Scientist: The target is a HEAT repeat domain-containing protein from a Clostridiaceae bacterium.

Target sequence: MFRITTEKIEKWKSKNNVDKILKAMNYKDSSIRLAAIKAAGTMKNEQLLNTLILFLRDDPDPTIRLNAAEALGKMGVARSQDHLAYVGENDTDEKVREKAMEATKEIIAKKMQTEE

Starting binder sequence: SKKEAEIKAQVSIYNFLLKVLPILKKEIKERIVKYKQKLKDAQEAYAAGIDPEENKKLVAKNKRKVKSLYEQLAAAKGAIIETTAKKIATKNQ

This is the structural model for those sequences.
């Protein structure tokens, strides 16, 4: 069994290695999972997007939901907006609601800056 | 029912967006004030002959930024109106 380190996550991020980042997002060590979630936010990829949305909506740990919200805001993909808005209104955790508001604002602002 | 739950979820999204959009609108207004000052400062520096090629470029850059921010402000105002209308329409389903 190979240990995942934050240095490996940075390497996989720079190489756009989606499969390794996905594996790290489910790793046993929570600090590694959180590092992978953060890295995923910088990598515009549909599998990573879908996984972050799943973590945002369904993860029982508010720390995971909070970091998924932040990553989705950073990724800036329009499809995550309604998921973030729902969590911002309905999540039981105040910090998750606050992060979802920040992330929703980021996505809307980015959309307003595009000329399409 | 499943339909009713979908309507409630959609209305809650619109409710949240109507909380976010005024905050964004306020932030856009604050940035307009900031970049209008940057534009004024660059115009004055250019008129004074200070780094004229750089300040000429800053004048053009800040003019474009101010125009873009006014467009974003109009978009934010429009989004509030549109979201309000969508909320009403969704509740009437």
């Amino acid at each position: 069994m190979f240990r995942i380190t934050t240095e490996k996550i940075e390497k996989w991020k720079s190489k756009n290695n989606v499969d390794k980042i996905l594996k790290a997002m489910n790793y046993k060590d929570s600090s590694i999972r959180l590092a992978a979630i953060k890295a995923a936010g910088t990598m515009k990829n549909e599998q990573l997007l879908n996984t972050l949305i799943l973590f945002l909506r369904d993860d029982p740990d508010p720390t995971i939901r909070l970091n998924a919200a932040e990553a989705l805001g950073k990724m800036g993909v329009a499809r995550s907006q309604d998921h973030l808005a729902y969590v911002g209104e309905n999540d039981t955790d105040e910090k998750v609601r606050e992060k979802a508001m920040e992330a929703t604002k980021e996505i809307i602002a980015k959309k307003m800056q595009t000329e399409e | 029912s499943k339909k009713e739950a979908e309507i409630k979820a959609q209305v809650s999204i619109y409710n949240f967006l109507l909380k976010v959009l005024p905050i964004l609108k306020k932030e856009i207004k604050e940035r307009i004030v900031k970049y209008k000052q940057k534009l004024k400062d660059a115009q004055e520096a250019y008129a004074a002959g200070i780094d004229p090629e750089e300040n000429k470029k800053l004048v053009a850059k800040n003019k474009r930024k101010v125009k873009s921010l006014y467009e974003q402000l109009a978009a934010a105002k429009g989004a509030i109106i549109e979201t309000t209308a969508k909320k009403i329409a969704t509740k009437n389903q």

Colleague: Every structure and binding outcome here is a model's prediction, not a measurement.

Scientist: The first mutant changes the binder's A to L at position 9, Q to L at 10, L to K at 24 and Q to E at 72. A9 rests on target Y86, Q10 grazes target D82, L24 lies against target K105, I108, A109 and M112, and Q72 also meets that methionine. What happens?

Colleague: Predicted binding is much weaker, with no reliable placement on the target. A lysine probably suits L24's largely hydrophobic patch poorly, though any of the mutations could contribute. The starting design remains the template, the best so far, on which each mutant is built.

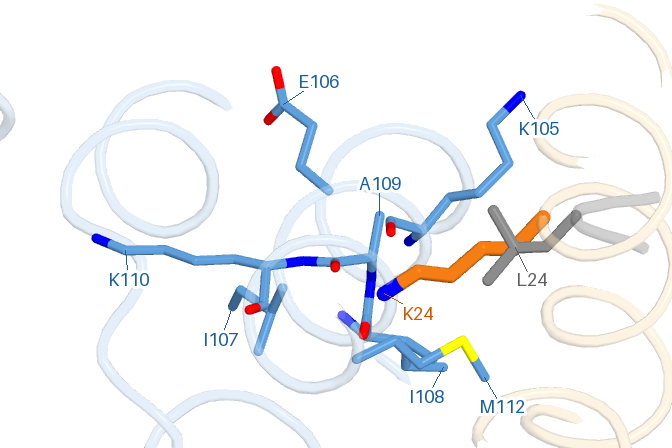
L to K at 24, overlaid on the earlier pose near target K105, I108, A109 and M112, with the old side chain gray, the new orange and target residues blue. Dashes in these pictures mark polar contacts in a single prediction; the discussion ignores those that don't recur across predictions.

Scientist: What about L to Y at position 17 and I to V at 50? L17 touches target A85, while I50 sits in a loop without lasting target contact.

Colleague: Computed binding goes up, and this becomes the template. Y17 hydrogen-bonds to target Q81 and D82 and packs against Q81, A85, T104 and I108. V50 stays off the interface, so the likelier cause is tyrosine, whose ring covers more surface while its hydroxyl can reach polar partners.

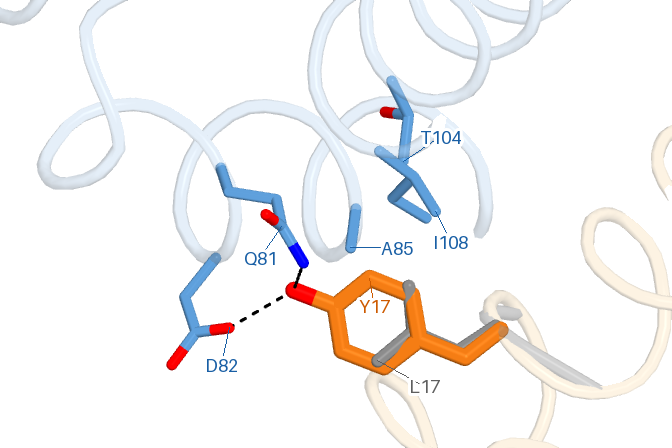
L to Y at 17, with target Q81, D82, A85, T104 and I108.

Scientist: Next come F to N at position 16, L to K at 21 and A to G at 76. F16 nestles among target A85, G88, E89, M101 and T104, L21 meets target I108, and A76 meets target M112.

Colleague: This mutant is far less likely to bind, by the model, and its pose is uncertain. Each mutation takes away nonpolar character at a contact, and glycine may also loosen the second helix.

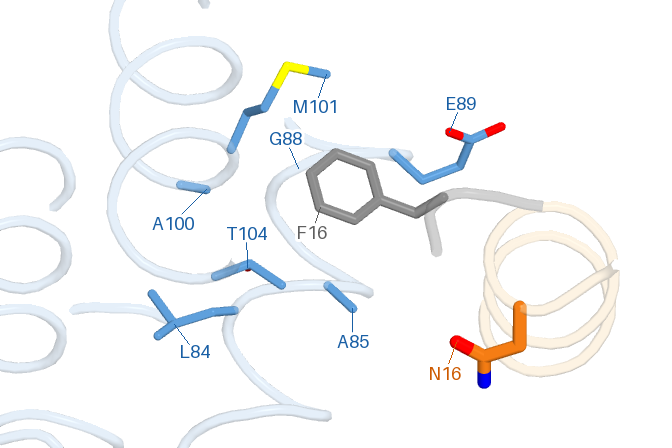
F to N at 16, overlaid on the earlier pose near target A85, G88, E89 and M101.

Scientist: Suppose we take A to T at position 9, I to W at 13 and A to L at 76. A9 touches target Y86, I13 target D82 and Y86, and A76 target M112.

Colleague: The predicted effect is strongly negative. All three keep their partners, and W13 adds target A85 and a hydrogen bond to the D82 backbone. However, binder Y17 loses its bond to target Q81 and its packing on I108, and binder E27 packs less against target K105. The extra bulk may shift the helix.

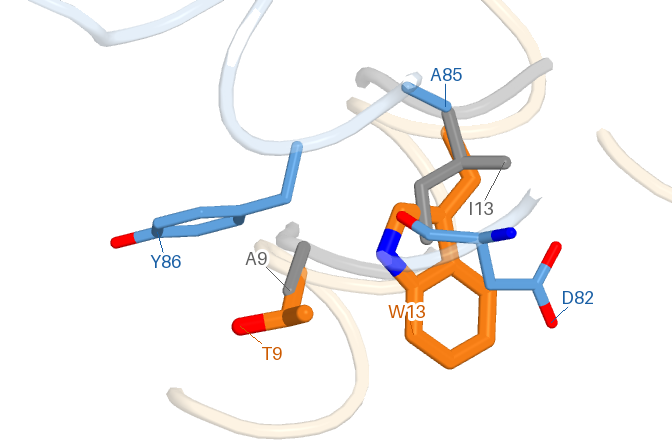
I to W at 13 and A to T at 9, with target D82, A85 and Y86.

Scientist: And F to M at position 16, Y to N at 70 and K to L at 91? Only F16 has steady contacts, in the hollow around target A85 and M101.

Colleague: Predicted binding is stronger, so all three are carried forward. M16 keeps target A85, G88, E89 and M101 but not T104, and binder L21 eases off target I108. N70 and L91 make no steady contact. Flexible methionine may fit the hollow more comfortably, but the contacts don't explain the gain.

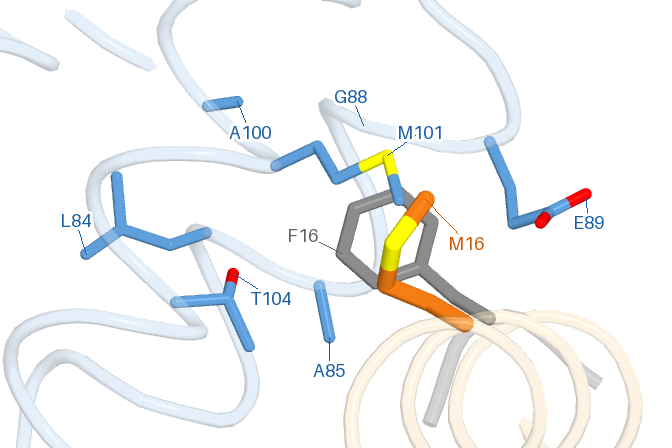
F to M at 16, with target A85, G88, E89, M101 and T104.

Scientist: Along the first helix, consider V to L at position 20, I to E at 23, E to Y at 27 and I to L at 28. V20 packs against target M101 and K105, which I23 only brushes. E27 forms a salt bridge with that lysine, and I28 skims target M112.

Colleague: Computed binding goes down sharply. L20 adds target T104 and E23 takes over the salt bridge, while Y27 and L28 hold no target contact. Moving the charge a helical turn may be a poor substitute, or L20 may crowd its site.

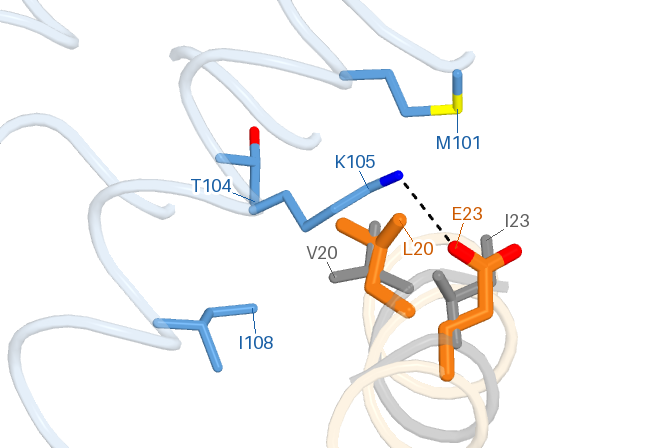
V to L at 20 and I to E at 23, with target M101, T104 and K105.

Scientist: How about L to Q at position 24 with E to Y at 27? L24 sits on target I108 and A109, and E27 pairs with target K105.

Colleague: The pair is predicted to impair binding severely, and no dependable pose emerges. Putting a polar amide on a nonpolar patch and removing a complementary charge could both be costly.

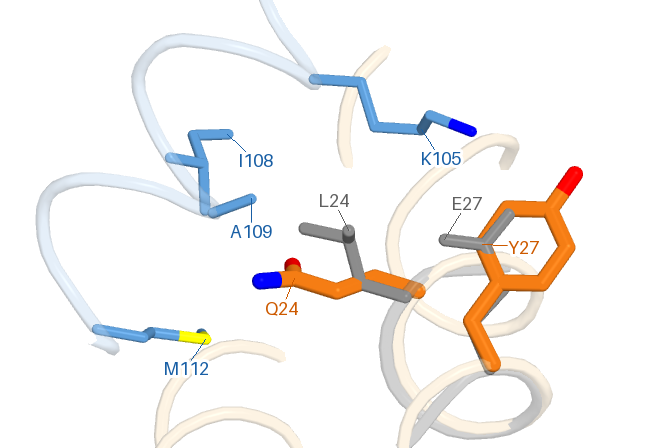
L to Q at 24 and E to Y at 27, overlaid on the earlier pose near target K105, I108 and A109.

Scientist: Now take A to W at position 9 and S to E at 12. A9 lies against target Y86, and S12 touches target E89 and hydrogen-bonds to N90.

Colleague: Predicted binding is far weaker, and the model cannot settle on a placement. Tryptophan may be too large here, and glutamate would put a negative charge beside target E89.

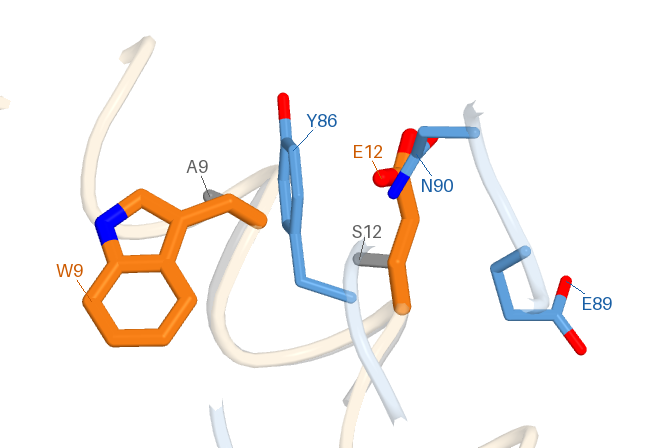
A to W at 9 and S to E at 12, overlaid on the earlier pose near target Y86, E89 and N90.

Scientist: On the second helix, what of A to I at position 75 and A to P at 79? Both alanines just graze target M112.

Colleague: Computed binding drops steeply. I75 still only grazes the methionine, and P79 loses touch. Proline is the likelier cause, since it lacks the backbone NH that helical hydrogen bonding needs.

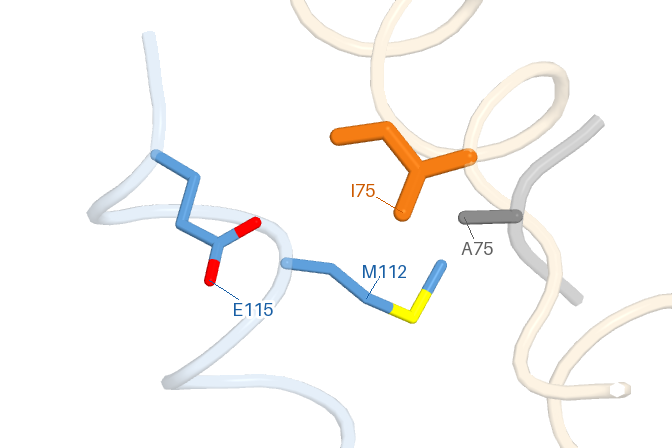
A to I at 75, with target M112 and E115.

Scientist: Another mutant has I to L at position 13, I to V at 23 and A to I at 75. I13 contacts target D82, A85 and Y86, I23 brushes target M101 and K105, and A75 skims target M112.

Colleague: The model finds it much less likely to bind. L13 keeps the same partners, V23 packs against target K105, and I75 against M112. Binder M16 gains a backbone hydrogen bond to target E89, while binder A9 leaves target Y86. These shifts don't account for so large a drop.

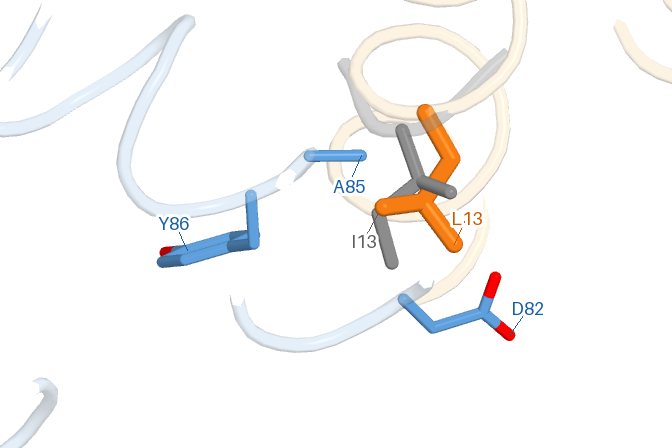
I to L at 13, with target D82, A85 and Y86.

Scientist: What follows from L to V at position 21, E to T at 71 and A to F at 76? L21 lightly touches target I108 and M112, E71 lies against the like-charged target E116, and A76 meets target M112.

Colleague: The predicted effect is negative, and large. V21 and T71 lose contact, while F76 stays on the methionine. Binder I80 now reaches target I108, and binder K87 pairs with target D82, suggesting that the bulky ring repositions the second helix.

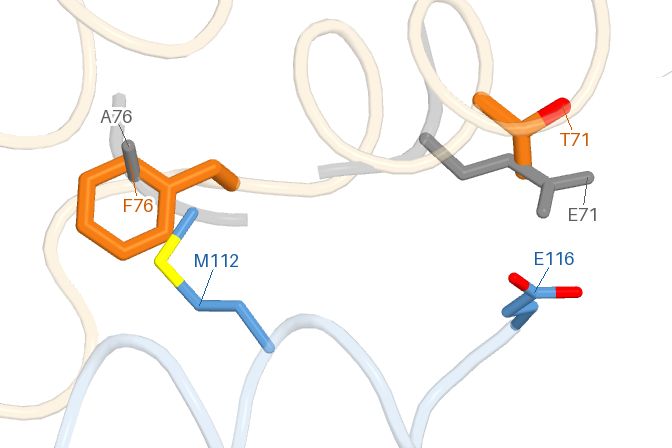
A to F at 76 and E to T at 71, with target M112 and E116.

Scientist: Then there are I to T at position 28, A to F at 75, G to S at 78 and I to A at 81. I28 and A75 skim target M112, and the others have no lasting contact.

Colleague: Together they are predicted to improve binding, giving a new template. F75 packs against target M112 as binder A76 lets go, and binder I23 settles onto target K105. T28 still skims the methionine, and S78 and A81 stay clear. Aromatic rings pair well with methionine, and replacing glycine may steady the helix, but neither effect is isolated.

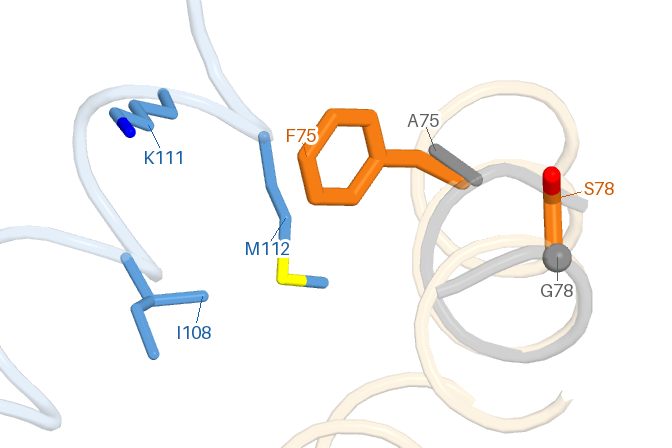
A to F at 75 and G to S at 78, with target I108, K111 and M112.

Scientist: Consider K to L at position 19, L to V at both 21 and 24, and E to H at 71. K19 forms a salt bridge with target E89, L21 grazes target I108, L24 spans target K105, I108, A109 and M112, and E71 adjoins target E116.

Colleague: Predicted binding is much weaker. L19 trades the salt bridge for target M101, V24 retains only A109 and M112, and H71 loses contact. V21 packs on target I108 and binder A76 regains target M112, but these apparently cannot offset the lost charge pair and shorter reach at 24.

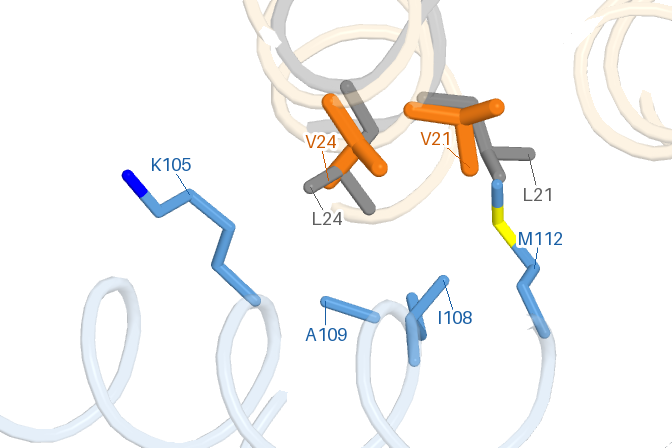
L to V at 24 and 21, with target K105, I108, A109 and M112.

Scientist: What about I to L at position 23, L to G at 24, E to F at 27 and E to Y at 71? I23, L24 and E27 all engage target K105, L24 also covers the patch around target I108, and E71 touches target E116.

Colleague: Computed binding falls a long way, leaving no trustworthy pose. Glycine removes the side chain that covers the patch, and phenylalanine cannot form the salt bridge, so both probably contribute.

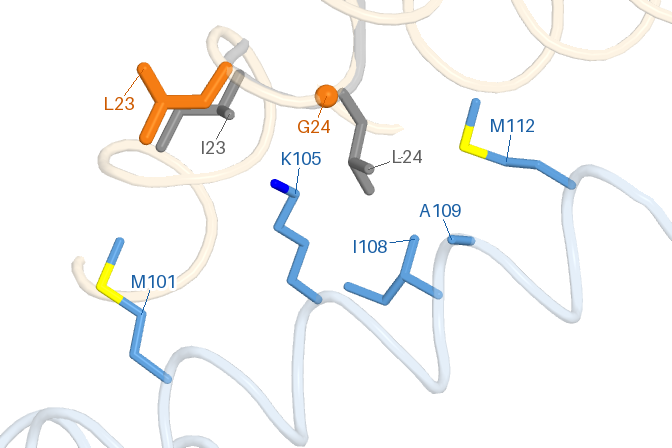
L to G at 24 and I to L at 23, overlaid on the earlier pose near target K105, I108 and M112.

Scientist: And L to K at position 58, K to R at 65, N to Y at 70 and F to T at 75? Only F75 has a steady partner, target M112.

Colleague: Predicted binding is about the same, so the template stays. T75 merely brushes target M112 and E115, binder L24 loses that methionine, and the other mutated positions remain off the interface. The ring at 75 therefore seems dispensable, unless the other mutations compensate.

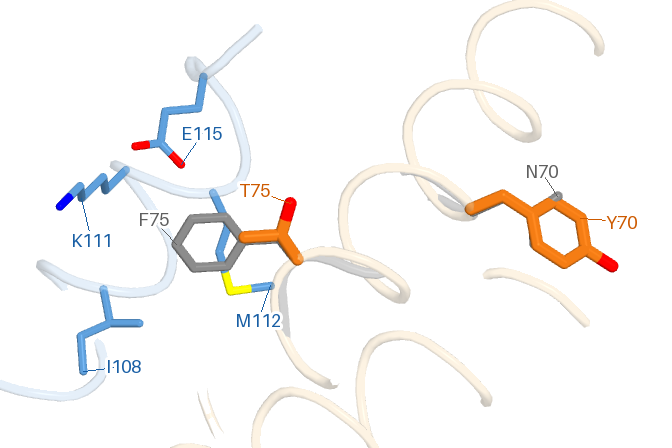
F to T at 75 and N to Y at 70, with target M112 and E115.

Scientist: Next are M to E at position 16, I to L at 23 and R to K at 31. M16 sits among target A85, G88, E89 and M101, I23 touches target K105, and R31 has no steady partner.

Colleague: Binding becomes far less likely, by the model, and the placement is unresolved. Glutamate would bury a charge next to target E89. Like the asparagine mutant, this suggests position 16 needs a hydrophobic side chain.

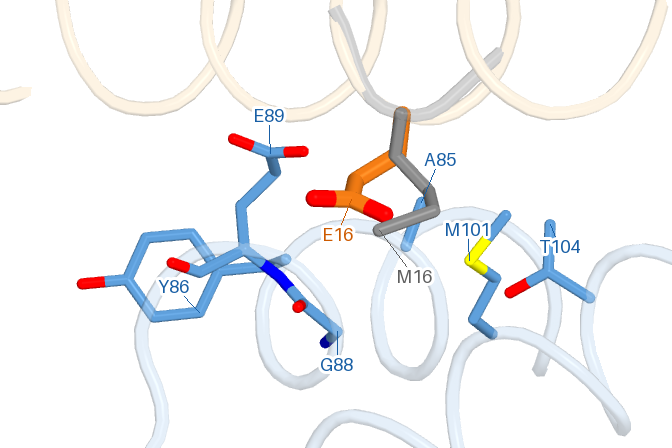
M to E at 16, overlaid on the earlier pose near target A85, G88, E89 and M101.

Scientist: How do I to V at position 23 and L to A at 24 fare? Both old residues touch target K105, and L24 also reaches I108, A109 and M112.

Colleague: They are predicted to impair binding greatly. V23 loses contact, and A24 keeps only target M112. As with valine at 24, staying nonpolar seems insufficient without leucine's reach.

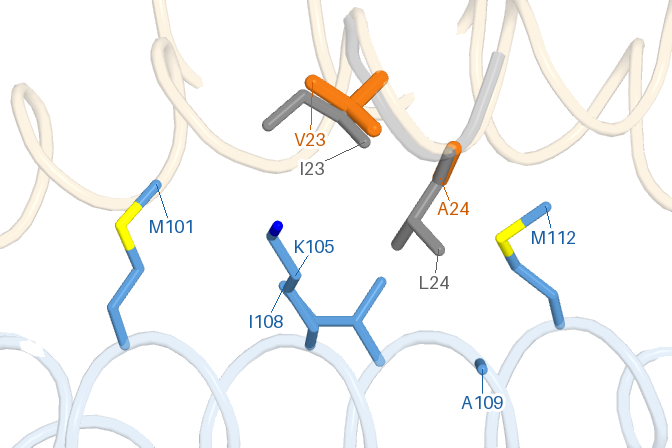
L to A at 24 and I to V at 23, with target K105, I108, A109 and M112.

Scientist: Take I to W at position 23, E to W at 27, T to L at 28 and E to H at 71. I23 packs against target K105 and E27 pairs with its charge, while T28 grazes target M112 and E71 meets E116.

Colleague: Computed binding goes down. W23 stays on target K105 and W27 reaches A109, M112 and Q113, but the salt bridge is gone, and L28 and H71 lose contact. Binder K19 gains target M101, and binder Q72 bonds to the target M112 backbone. Meanwhile, binder Y17, V20 and L24 lose target I108, M101 and K105, respectively. The new packing probably only partly repays these losses.

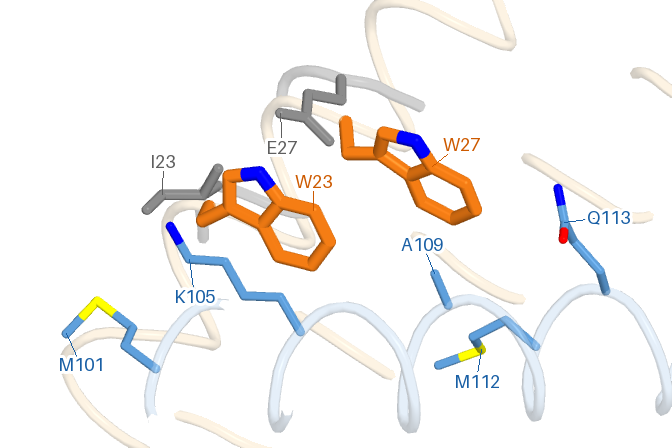
E to W at 27 and I to W at 23, with target K105, A109, M112 and Q113.

Scientist: Which design comes out best overall?

Colleague: The template carrying Y17, V50, M16, N70, L91, T28, F75, S78 and A81. Its predicted binding is much stronger than the starting design's, and the model is confident of its interface.

Final binder sequence: SKKEAEIKAQVSIYNMYLKVLPILKKETKERIVKYKQKLKDAQEAYAAGVDPEENKKLVAKNKRKVKSLNEQLAFAKSAIAETTAKKIATLNQ

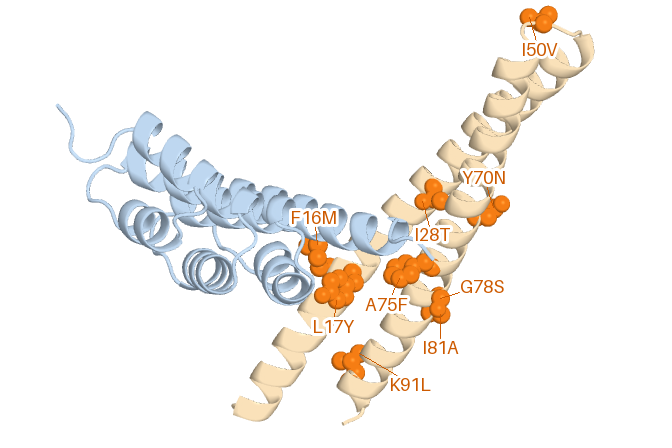
The whole final complex, with the target pale blue, the binder pale orange and side chains that differ from the start as orange spheres.

Scientist: So what does this target want from a binder?

Colleague: The predictions favor a first helix with well-fitted nonpolar side chains: I13 against target Y86, methionine or phenylalanine at 16 near A85 and M101, V20 on M101 and K105, and L24 across I108, A109 and M112. Tyrosine at 17 adds hydrogen bonds to target Q81 and D82. Around these, they favor small A9, S12 bonding to target N90, and K19 and E27 pairing with target E89 and K105. The second helix covers target M112 with Q72 and F75, though position 75 seems more tolerant.

Since the mutations came in groups, the cautions are inferences. The predictions disfavor polar or charged residues at 16 and 24, shorter side chains at 24, extra bulk at 9, 13 and 76, proline within the second helix, and giving up either salt bridge.